# Editing a minibinder against a bacterial DUF1569 domain-containing protein

The starting design was a 68-residue minibinder that lay with its second and third helices against a bacterial DUF1569 domain-containing protein.

Target sequence: MKNLYNEVDKNEILHRLENLKVDAERQWGKMNIVQMLAHLNASIETPLGKNFPKRMFIGRIIGKLMKKKFLNDQPMAKNAPTDKMYVVTNISIDDFDREKQKTKELITLFYTNGKEKCSTHPHSFFGKLSPDEWGILQWKHFDHHLRQFGV

Starting design: DEEIEELIDAALDEAIKLLRRNGFKASEIERIVDRFYKALDSDDFSKEEVLEGLYELIEVYGGDDDYS

Predicted starting complex, target first:
Amino acid sequence: MKNLYNEVDKNEILHRLENLKVDAERQWGKMNIVQMLAHLNASIETPLGKNFPKRMFIGRIIGKLMKKKFLNDQPMAKNAPTDKMYVVTNISIDDFDREKQKTKELITLFYTNGKEKCSTHPHSFFGKLSPDEWGILQWKHFDHHLRQFGV
Amino acid sequence: DEEIEELIDAALDEAIKLLRRNGFKASEIERIVDRFYKALDSDDFSKEEVLEGLYELIEVYGGDDDYS
Repeated sequence: MKNLYNEVDKNEILHRLENLKVDAERQWGKMNIVQMLAHLNASIETPLGKNFPKRMFIGRIIGKLMKKKFLNDQPMAKNAPTDKMYVVTNISIDDFDREKQKTKELITLFYTNGKEKCSTHPHSFFGKLSPDEWGILQWKHFDHHLRQFGV
Repeated sequence: DEEIEELIDAALDEAIKLLRRNGFKASEIERIVDRFYKALDSDDFSKEEVLEGLYELIEVYGGDDDYS
């Protein structure tokens, strides 16, 4: 399984991110490209200890079951649940370069911090994740949204 | 409390429809439904909490693909 804590896998994501252009064509969904970057940034900030989303009741009931479904070596399914607190709507297309640079810095920080500095704060839907599980989930999440914009 | 049980039944029926519409297989839906029934039988959740979880599921899968 690919993992954002792995140097080769991290460098793949950074390379694909570098190729992302503001006029990239969205393949599915409704987020514009800057909203998508802000969404990814909000998501990776949880294992970085920079945000603390509330646990959803649905996650307490089915989160472990859903973790098994989505934490694997397949591309992230389009029916993966999204915590709406990670959806950023108050951001302008003019922020693309700033948000992309933030994304690059957060990915690099995630990698350089390593597993030993990974937050213990639970995922709002899936619940507690090990650092290794966070690395797998974050790589899949970036892969999903990069493909959403053709990279 | 028969009123909340009716709300839970209605919400579960809607959740099943939404899961099916969102590409979950029948076996996956069966396991999800089983988890809700287990939550109802356990001391870990009140009926109100199970209903809230069902409303959250409906919200997650009842909208368009806004965030996928």

All structures and outcomes described here are model predictions, and none was checked by experiment.

The binder gripped a greasy target helix bearing Phe57, Ile58, Ile61, Ile62, Leu65 and Met66, using side chains such as its own Phe24, Ile32, Phe36 and Phe45. Binder Glu28 and Glu49 formed salt bridges with target Lys69 and Arg60, while binder Glu56 hydrogen-bonded to the backbone at the start of that helix. Nearby, binder Asn22 and Tyr61 met target Asn79, and the binder's C-terminal tail reached toward target Lys30 and Val87.

Every edit was made in the binder. Each variant was built from and compared with the working design, meaning the best design up to that point.

## Variant 1: Glu49Lys and Tyr61Asn

Glu49Lys with Tyr61Asn was predicted to make the binder far less potent than the working design. No reliable pose emerged, so only the old contacts offer clues. In the binder's third helix, Glu49 had paired with target Arg60, and Tyr61 had rested on target Asn79 and hydrogen-bonded to its backbone. Lysine reverses the charge and asparagine lacks tyrosine's reach, but this variant could not separate the two effects.

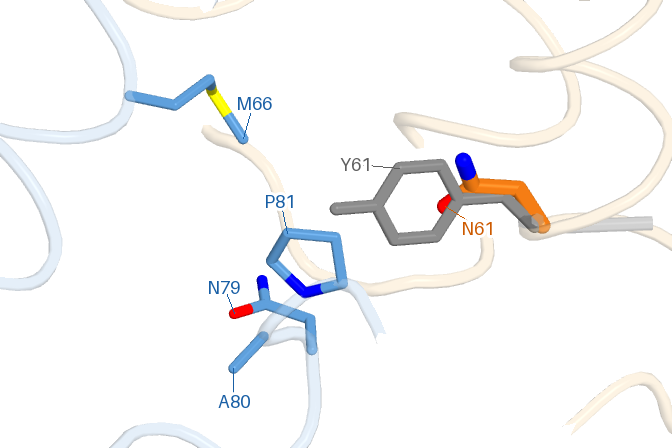
Tyr61Asn laid onto the earlier pose near target Met66, Asn79, Ala80 and Pro81, with the old side chain gray, the new one orange and target residues blue. Here and below, any dashes link polar atoms that lie close in one sampled model; a bond that most other predictions lack is treated as absent in the text.

## Variant 2: Phe24Met and Glu56Arg

As a result of Phe24Met and Glu56Arg, predicted affinity fell sharply, and the binder could not be placed with confidence. Binder Phe24, in a loop, had nestled against target Met66, Lys69 and Asn79. Binder Glu56, in the third helix, had hydrogen-bonded to the backbone of target Phe57 and Ile58. A carboxylate suits the exposed NH groups at a helix's start, whereas arginine cannot accept their hydrogen bonds.

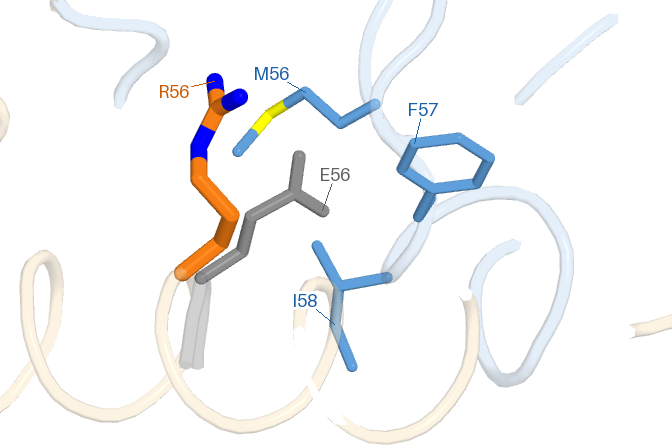
Glu56Arg laid onto the earlier pose beside target Met56, Phe57 and Ile58.

## Variant 3: Phe36His and Glu56Tyr

The Phe36His and Glu56Tyr variant was expected to bind far more weakly than the working design, and its pose was uncertain. Phe36, in the binder's second helix, had covered target Ile58, Ile61 and Ile62, an oily surface for a polar histidine to face. Tyrosine at binder position 56 replaced the carboxylate with a bulky neutral ring, probably a poor partner for the target backbone.

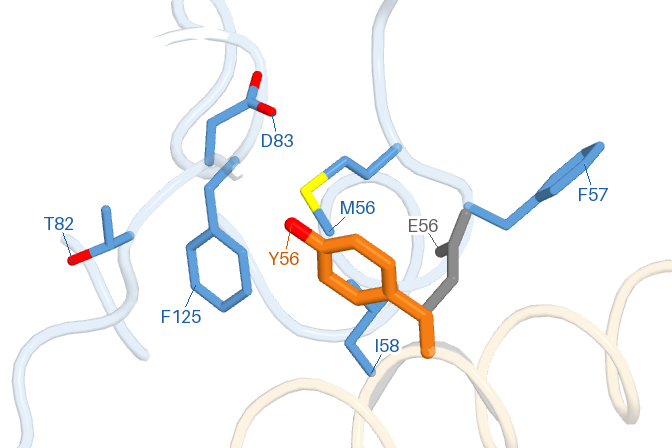
Glu56Tyr laid onto the earlier pose among target Met56, Phe57, Ile58, Thr82, Asp83 and Phe125.

## Variant 4: Glu59Ala and Asp66Leu

Glu59Ala with Asp66Leu left the binder about as potent as the working design in the predictions. Alanine in the third helix only grazed target Lys84, where glutamate had rested. In the tail, leucine lay against target Lys30 as aspartate had done. Neither acidic group appeared essential.

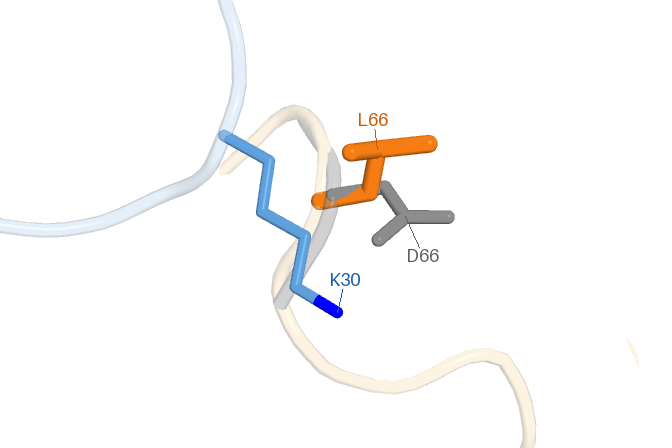
Asp66Leu beside target Lys30.

## Variant 5: Phe45Ser and Tyr67Asn

With Phe45Ser and Tyr67Asn, computed affinity declined. Phe45, in the loop before the binder's third helix, had leaned on target Arg60 and Ile61, and binder Tyr67 on target Val87. Neither small polar replacement kept a lasting contact, and binder Ser68 lost its backbone hydrogen bond to target Trp28. Reduced nonpolar coverage is a plausible cause.

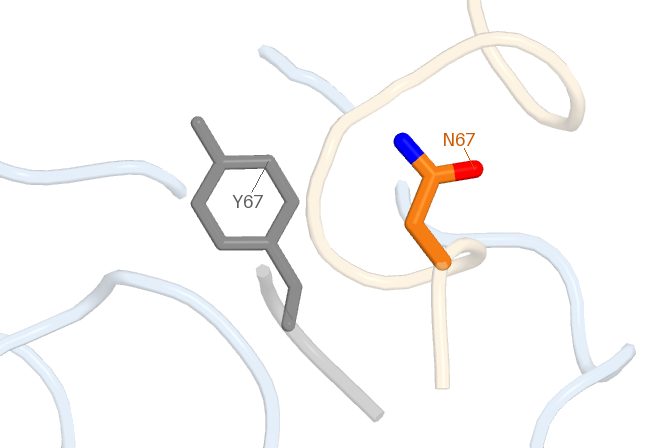
Tyr67Asn, with the old binder laid onto the new pose and no target residue near enough to draw.

## Variant 6: Glu49Gln and Glu56Ile

The Glu49Gln and Glu56Ile variant was predicted to show much weaker binding than the working design, with no dependable pose. Glutamine could not reproduce binder Glu49's salt bridge to target Arg60. Isoleucine might have suited the nonpolar side chains of target Met56, Phe57 and Ile58, but it offered their backbone no hydrogen-bond acceptor.

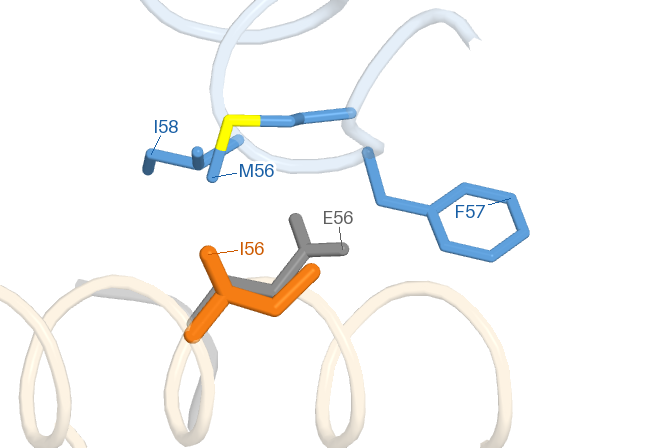
Glu56Ile laid onto the earlier pose next to target Met56, Phe57 and Ile58.

## Variant 7: Phe36Tyr and Glu56Asp

Phe36Tyr with Glu56Asp rendered the modelled binder far less potent, leaving its placement unresolved. Both edits look conservative. However, tyrosine added a hydroxyl where binder Phe36 had faced the target's isoleucines, and aspartate is one carbon shorter than glutamate. If position 56 was responsible, the carboxylate's reach mattered as well as its charge.

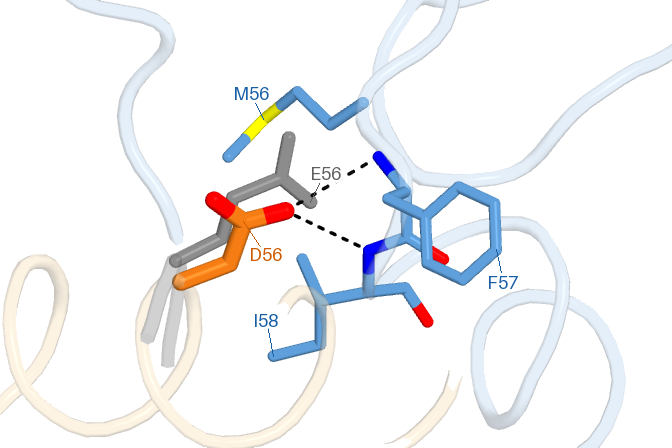
Glu56Asp near target Met56, Phe57 and Ile58.

## Variant 8: Phe45Met and Tyr67Trp

As a result of Phe45Met and Tyr67Trp, the binder gained predicted affinity. Binder Met45 kept the contacts with target Arg60 and Ile61 and also reached target Phe57, perhaps because a flexible chain can follow a surface more closely than a ring. Binder Trp67 lay on target Val87 as tyrosine had, and binder Asp44 gained a backbone hydrogen bond to target Arg60. The edits' separate contributions were unknown, and both were carried into the working design.

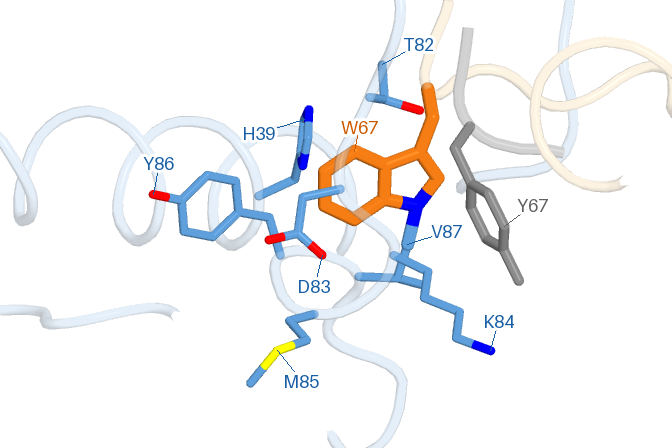
Tyr67Trp near target His39 and the target stretch from Thr82 to Val87.

## Variant 9: Asn22Leu and Glu56Lys

The Asn22Leu and Glu56Lys variant was expected to bind far more weakly than the working design and yielded no trustworthy pose. Asn22, in the binder's first helix, had bonded to target Asn79 through its backbone, which leucine could in principle still do. That makes lysine the likelier cause, since it put a positive donor where glutamate had accepted hydrogen bonds.

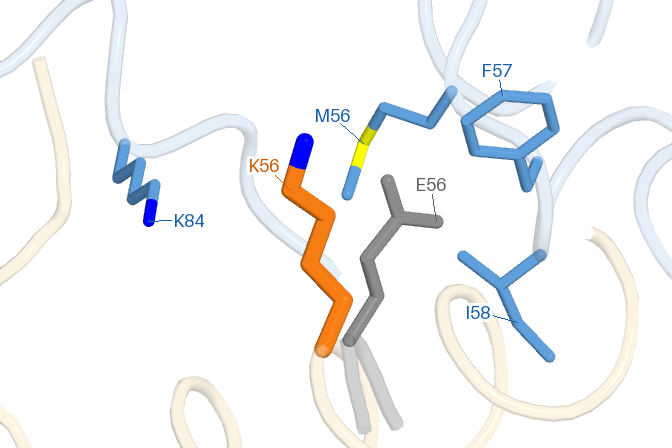
Glu56Lys laid onto the earlier pose near target Met56, Phe57, Ile58 and Lys84.

## Variant 10: Phe36Leu and Val60Ile

Phe36Leu with Val60Ile was predicted to make the binder more potent. Binder Val60, in the third helix, had touched only target Pro81, whereas isoleucine also reached target Met56 and Phe125, apparently filling more of a nonpolar recess. Binder Leu36 retained target Ile61 but gave up target Ile58 and Ile62.

Elsewhere, binder Val50, Glu28 and Arg35 settled against target Ile61, Lys69 and Leu65 respectively, although Arg35 lost its hydrogen bond to the backbone of target Ile61. Neither edit could be credited alone, and both joined the working design.

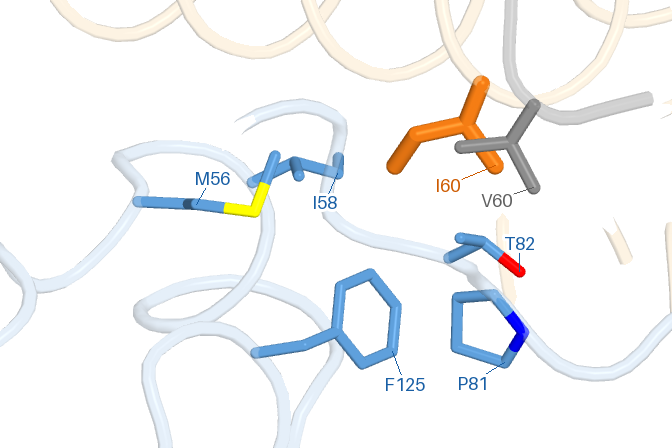
Val60Ile among target Met56, Ile58, Pro81, Thr82 and Phe125.

## Variant 11: Leu36Val and Asp66Glu

After Leu36Val and Asp66Glu, computed affinity was essentially unchanged. The shorter valine only brushed target Ile61, so close packing from binder position 36 seemed dispensable. Binder Glu66 lost aspartate's contact with target Gly29 but kept a backbone-to-backbone hydrogen bond with target Lys30, which requires no particular side chain.

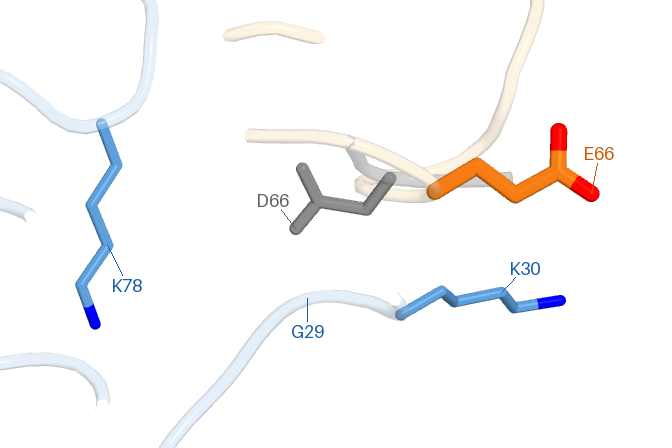
Asp66Glu beside target Gly29, Lys30 and Lys78.

## Variant 12: Asp44Glu and Asp66Glu

The Asp44Glu and Asp66Glu variant showed predicted binding on par with the working design. Either acid at binder loop position 44 merely skimmed target Arg60. This time binder Glu66 left target Gly29 and Lys30 and grazed target Lys84, while binder Trp67 slipped off target Lys30 and Met31. Such rearrangement without a penalty suggests a loosely held tail.

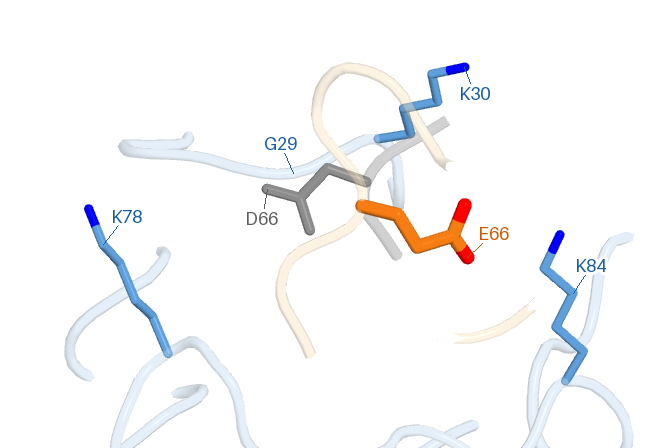
Asp66Glu with target Gly29, Lys30, Lys78 and Lys84.

## Variant 13: Phe24Asp and Gly53Ala

Phe24Asp with Gly53Ala left the binder far less potent in the predictions, without a credible pose. Aspartate replaced the binder ring that had covered target Met66, Lys69 and Asn79 with a small charged group. Gly53, in the binder's third helix, had sat just within reach of target Phe57 and Ile58, where even an added methyl might cause crowding. Either edit could explain the drop.

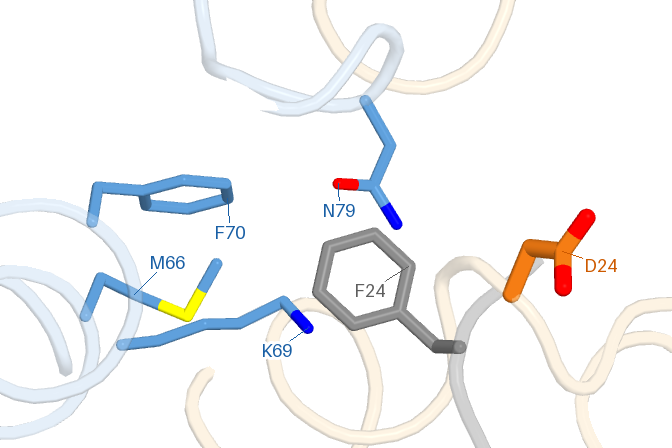
Phe24Asp laid onto the earlier pose near target Met66, Lys69, Phe70 and Asn79.

## Variant 14: Asp65Asn and Asp66Glu

As a result of Asp65Asn and Asp66Glu, predicted affinity neither rose nor fell appreciably. Binder position 65 exchanged its contact with target Lys30 for a hydrogen bond to the backbone of target Lys78. Binder Glu66 kept the backbone bond to target Lys30 and added a salt bridge to it. These polar gains may have counted for little because water competes for exposed groups.

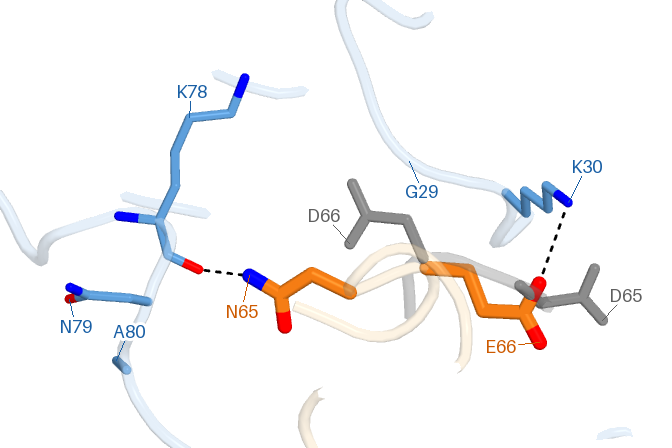
Asp65Asn and Asp66Glu near target Gly29, Lys30, Lys78, Asn79 and Ala80.

## Variant 15: Glu49Ala and Glu56Arg

The Glu49Ala and Glu56Arg variant was expected to bind much more weakly than the working design, and no convincing pose was found. Alanine removed the acid that had paired with target Arg60, and arginine again removed the acceptor facing the backbone of target Phe57 and Ile58. Large losses had now accompanied every replacement of binder Glu56, whichever edit came with it.

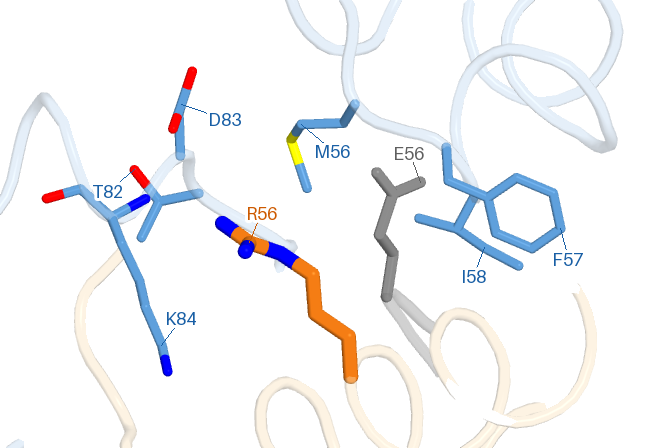
Glu56Arg near target Met56, Phe57, Ile58, Thr82, Asp83 and Lys84.

## Variant 16: Glu49Lys and Asp65Gln

Glu49Lys with Asp65Gln was predicted to leave the binder about equally potent. Binder Lys49 still lay on target Phe57, although the salt bridge gave way to a like charge near target Arg60, and binder Met45 lost touch with target Phe57. Binder Gln65 made no persistent contact, while binder Asp66 came to rest on target Lys30.

The salt bridge therefore seemed optional. This points toward Tyr61Asn as the cause of the first variant's loss, though the working design had changed in between.

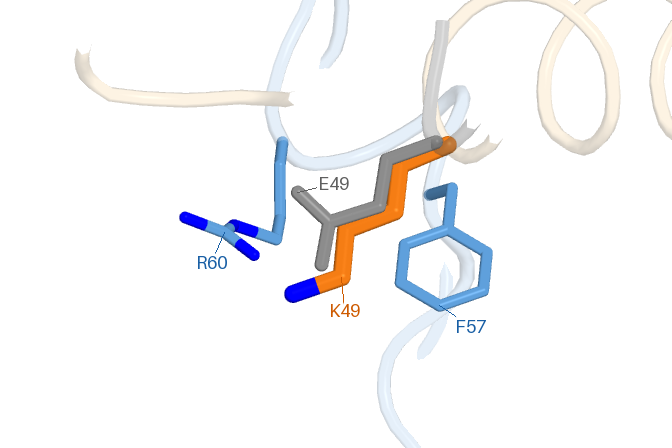
Glu49Lys beside target Phe57 and Arg60.

## Variant 17: Glu59Ala and Trp67Tyr

With Glu59Ala and Trp67Tyr, modelled affinity stayed about level. Alanine gave up a salt bridge to target Lys84, tyrosine held none of tryptophan's contacts with target Lys30, Met31 and Val87, and binder Asp65 left target Lys30. The contacts alone do not explain why so little changed, but the result hints that Met45 mattered more than Trp67 in the binder's earlier gain.

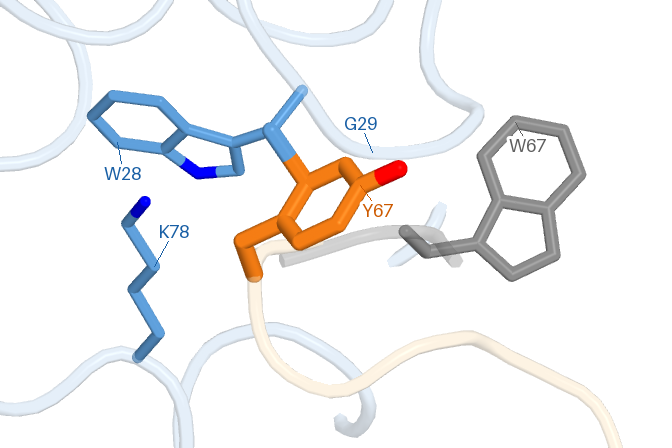
Trp67Tyr near target Trp28, Gly29 and Lys78, with the old binder laid onto the new pose.

## The final design

The best design overall was variant 10, carrying Phe36Leu, Phe45Met, Val60Ile and Tyr67Trp. Its interface was modelled with confidence, and it was predicted to bind more strongly than the starting design.

Final design: DEEIEELIDAALDEAIKLLRRNGFKASEIERIVDRLYKALDSDDMSKEEVLEGLYELIEIYGGDDDWS

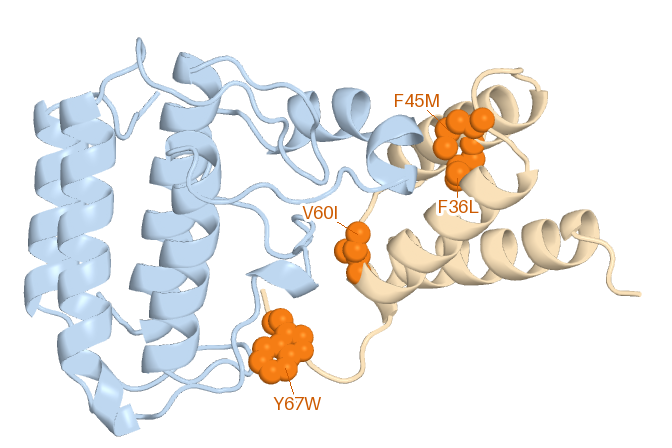
The whole final complex, with the target pale blue, the binder pale orange and side chains that differ from the start as orange spheres.

## What this target wants from a binder

The predictions most consistently favored glutamate at binder position 56, meeting the backbone of target Phe57 and Ile58. Basic, aromatic, aliphatic and shorter acidic replacements all accompanied large predicted losses, although each came with a second edit.

Around that anchor, they favored nonpolar coverage: methionine at binder position 45 against target Phe57, Arg60 and Ile61, and isoleucine at position 60 against target Met56, Pro81 and Phe125. Leucine or valine served at binder position 36, whereas histidine and tyrosine appeared only in variants with large predicted losses. On similarly paired evidence, the models supported keeping binder Phe24, Gly53 and Tyr61, and avoiding small polar residues at positions 45 and 67 together.

The salt bridges from binder positions 49 and 59 appeared expendable, and polar adjustments in the tail brought no predicted gain. Overall, the predictions favored a precisely placed carboxylate at the start of the target's greasy helix, surrounded by well-fitted nonpolar side chains.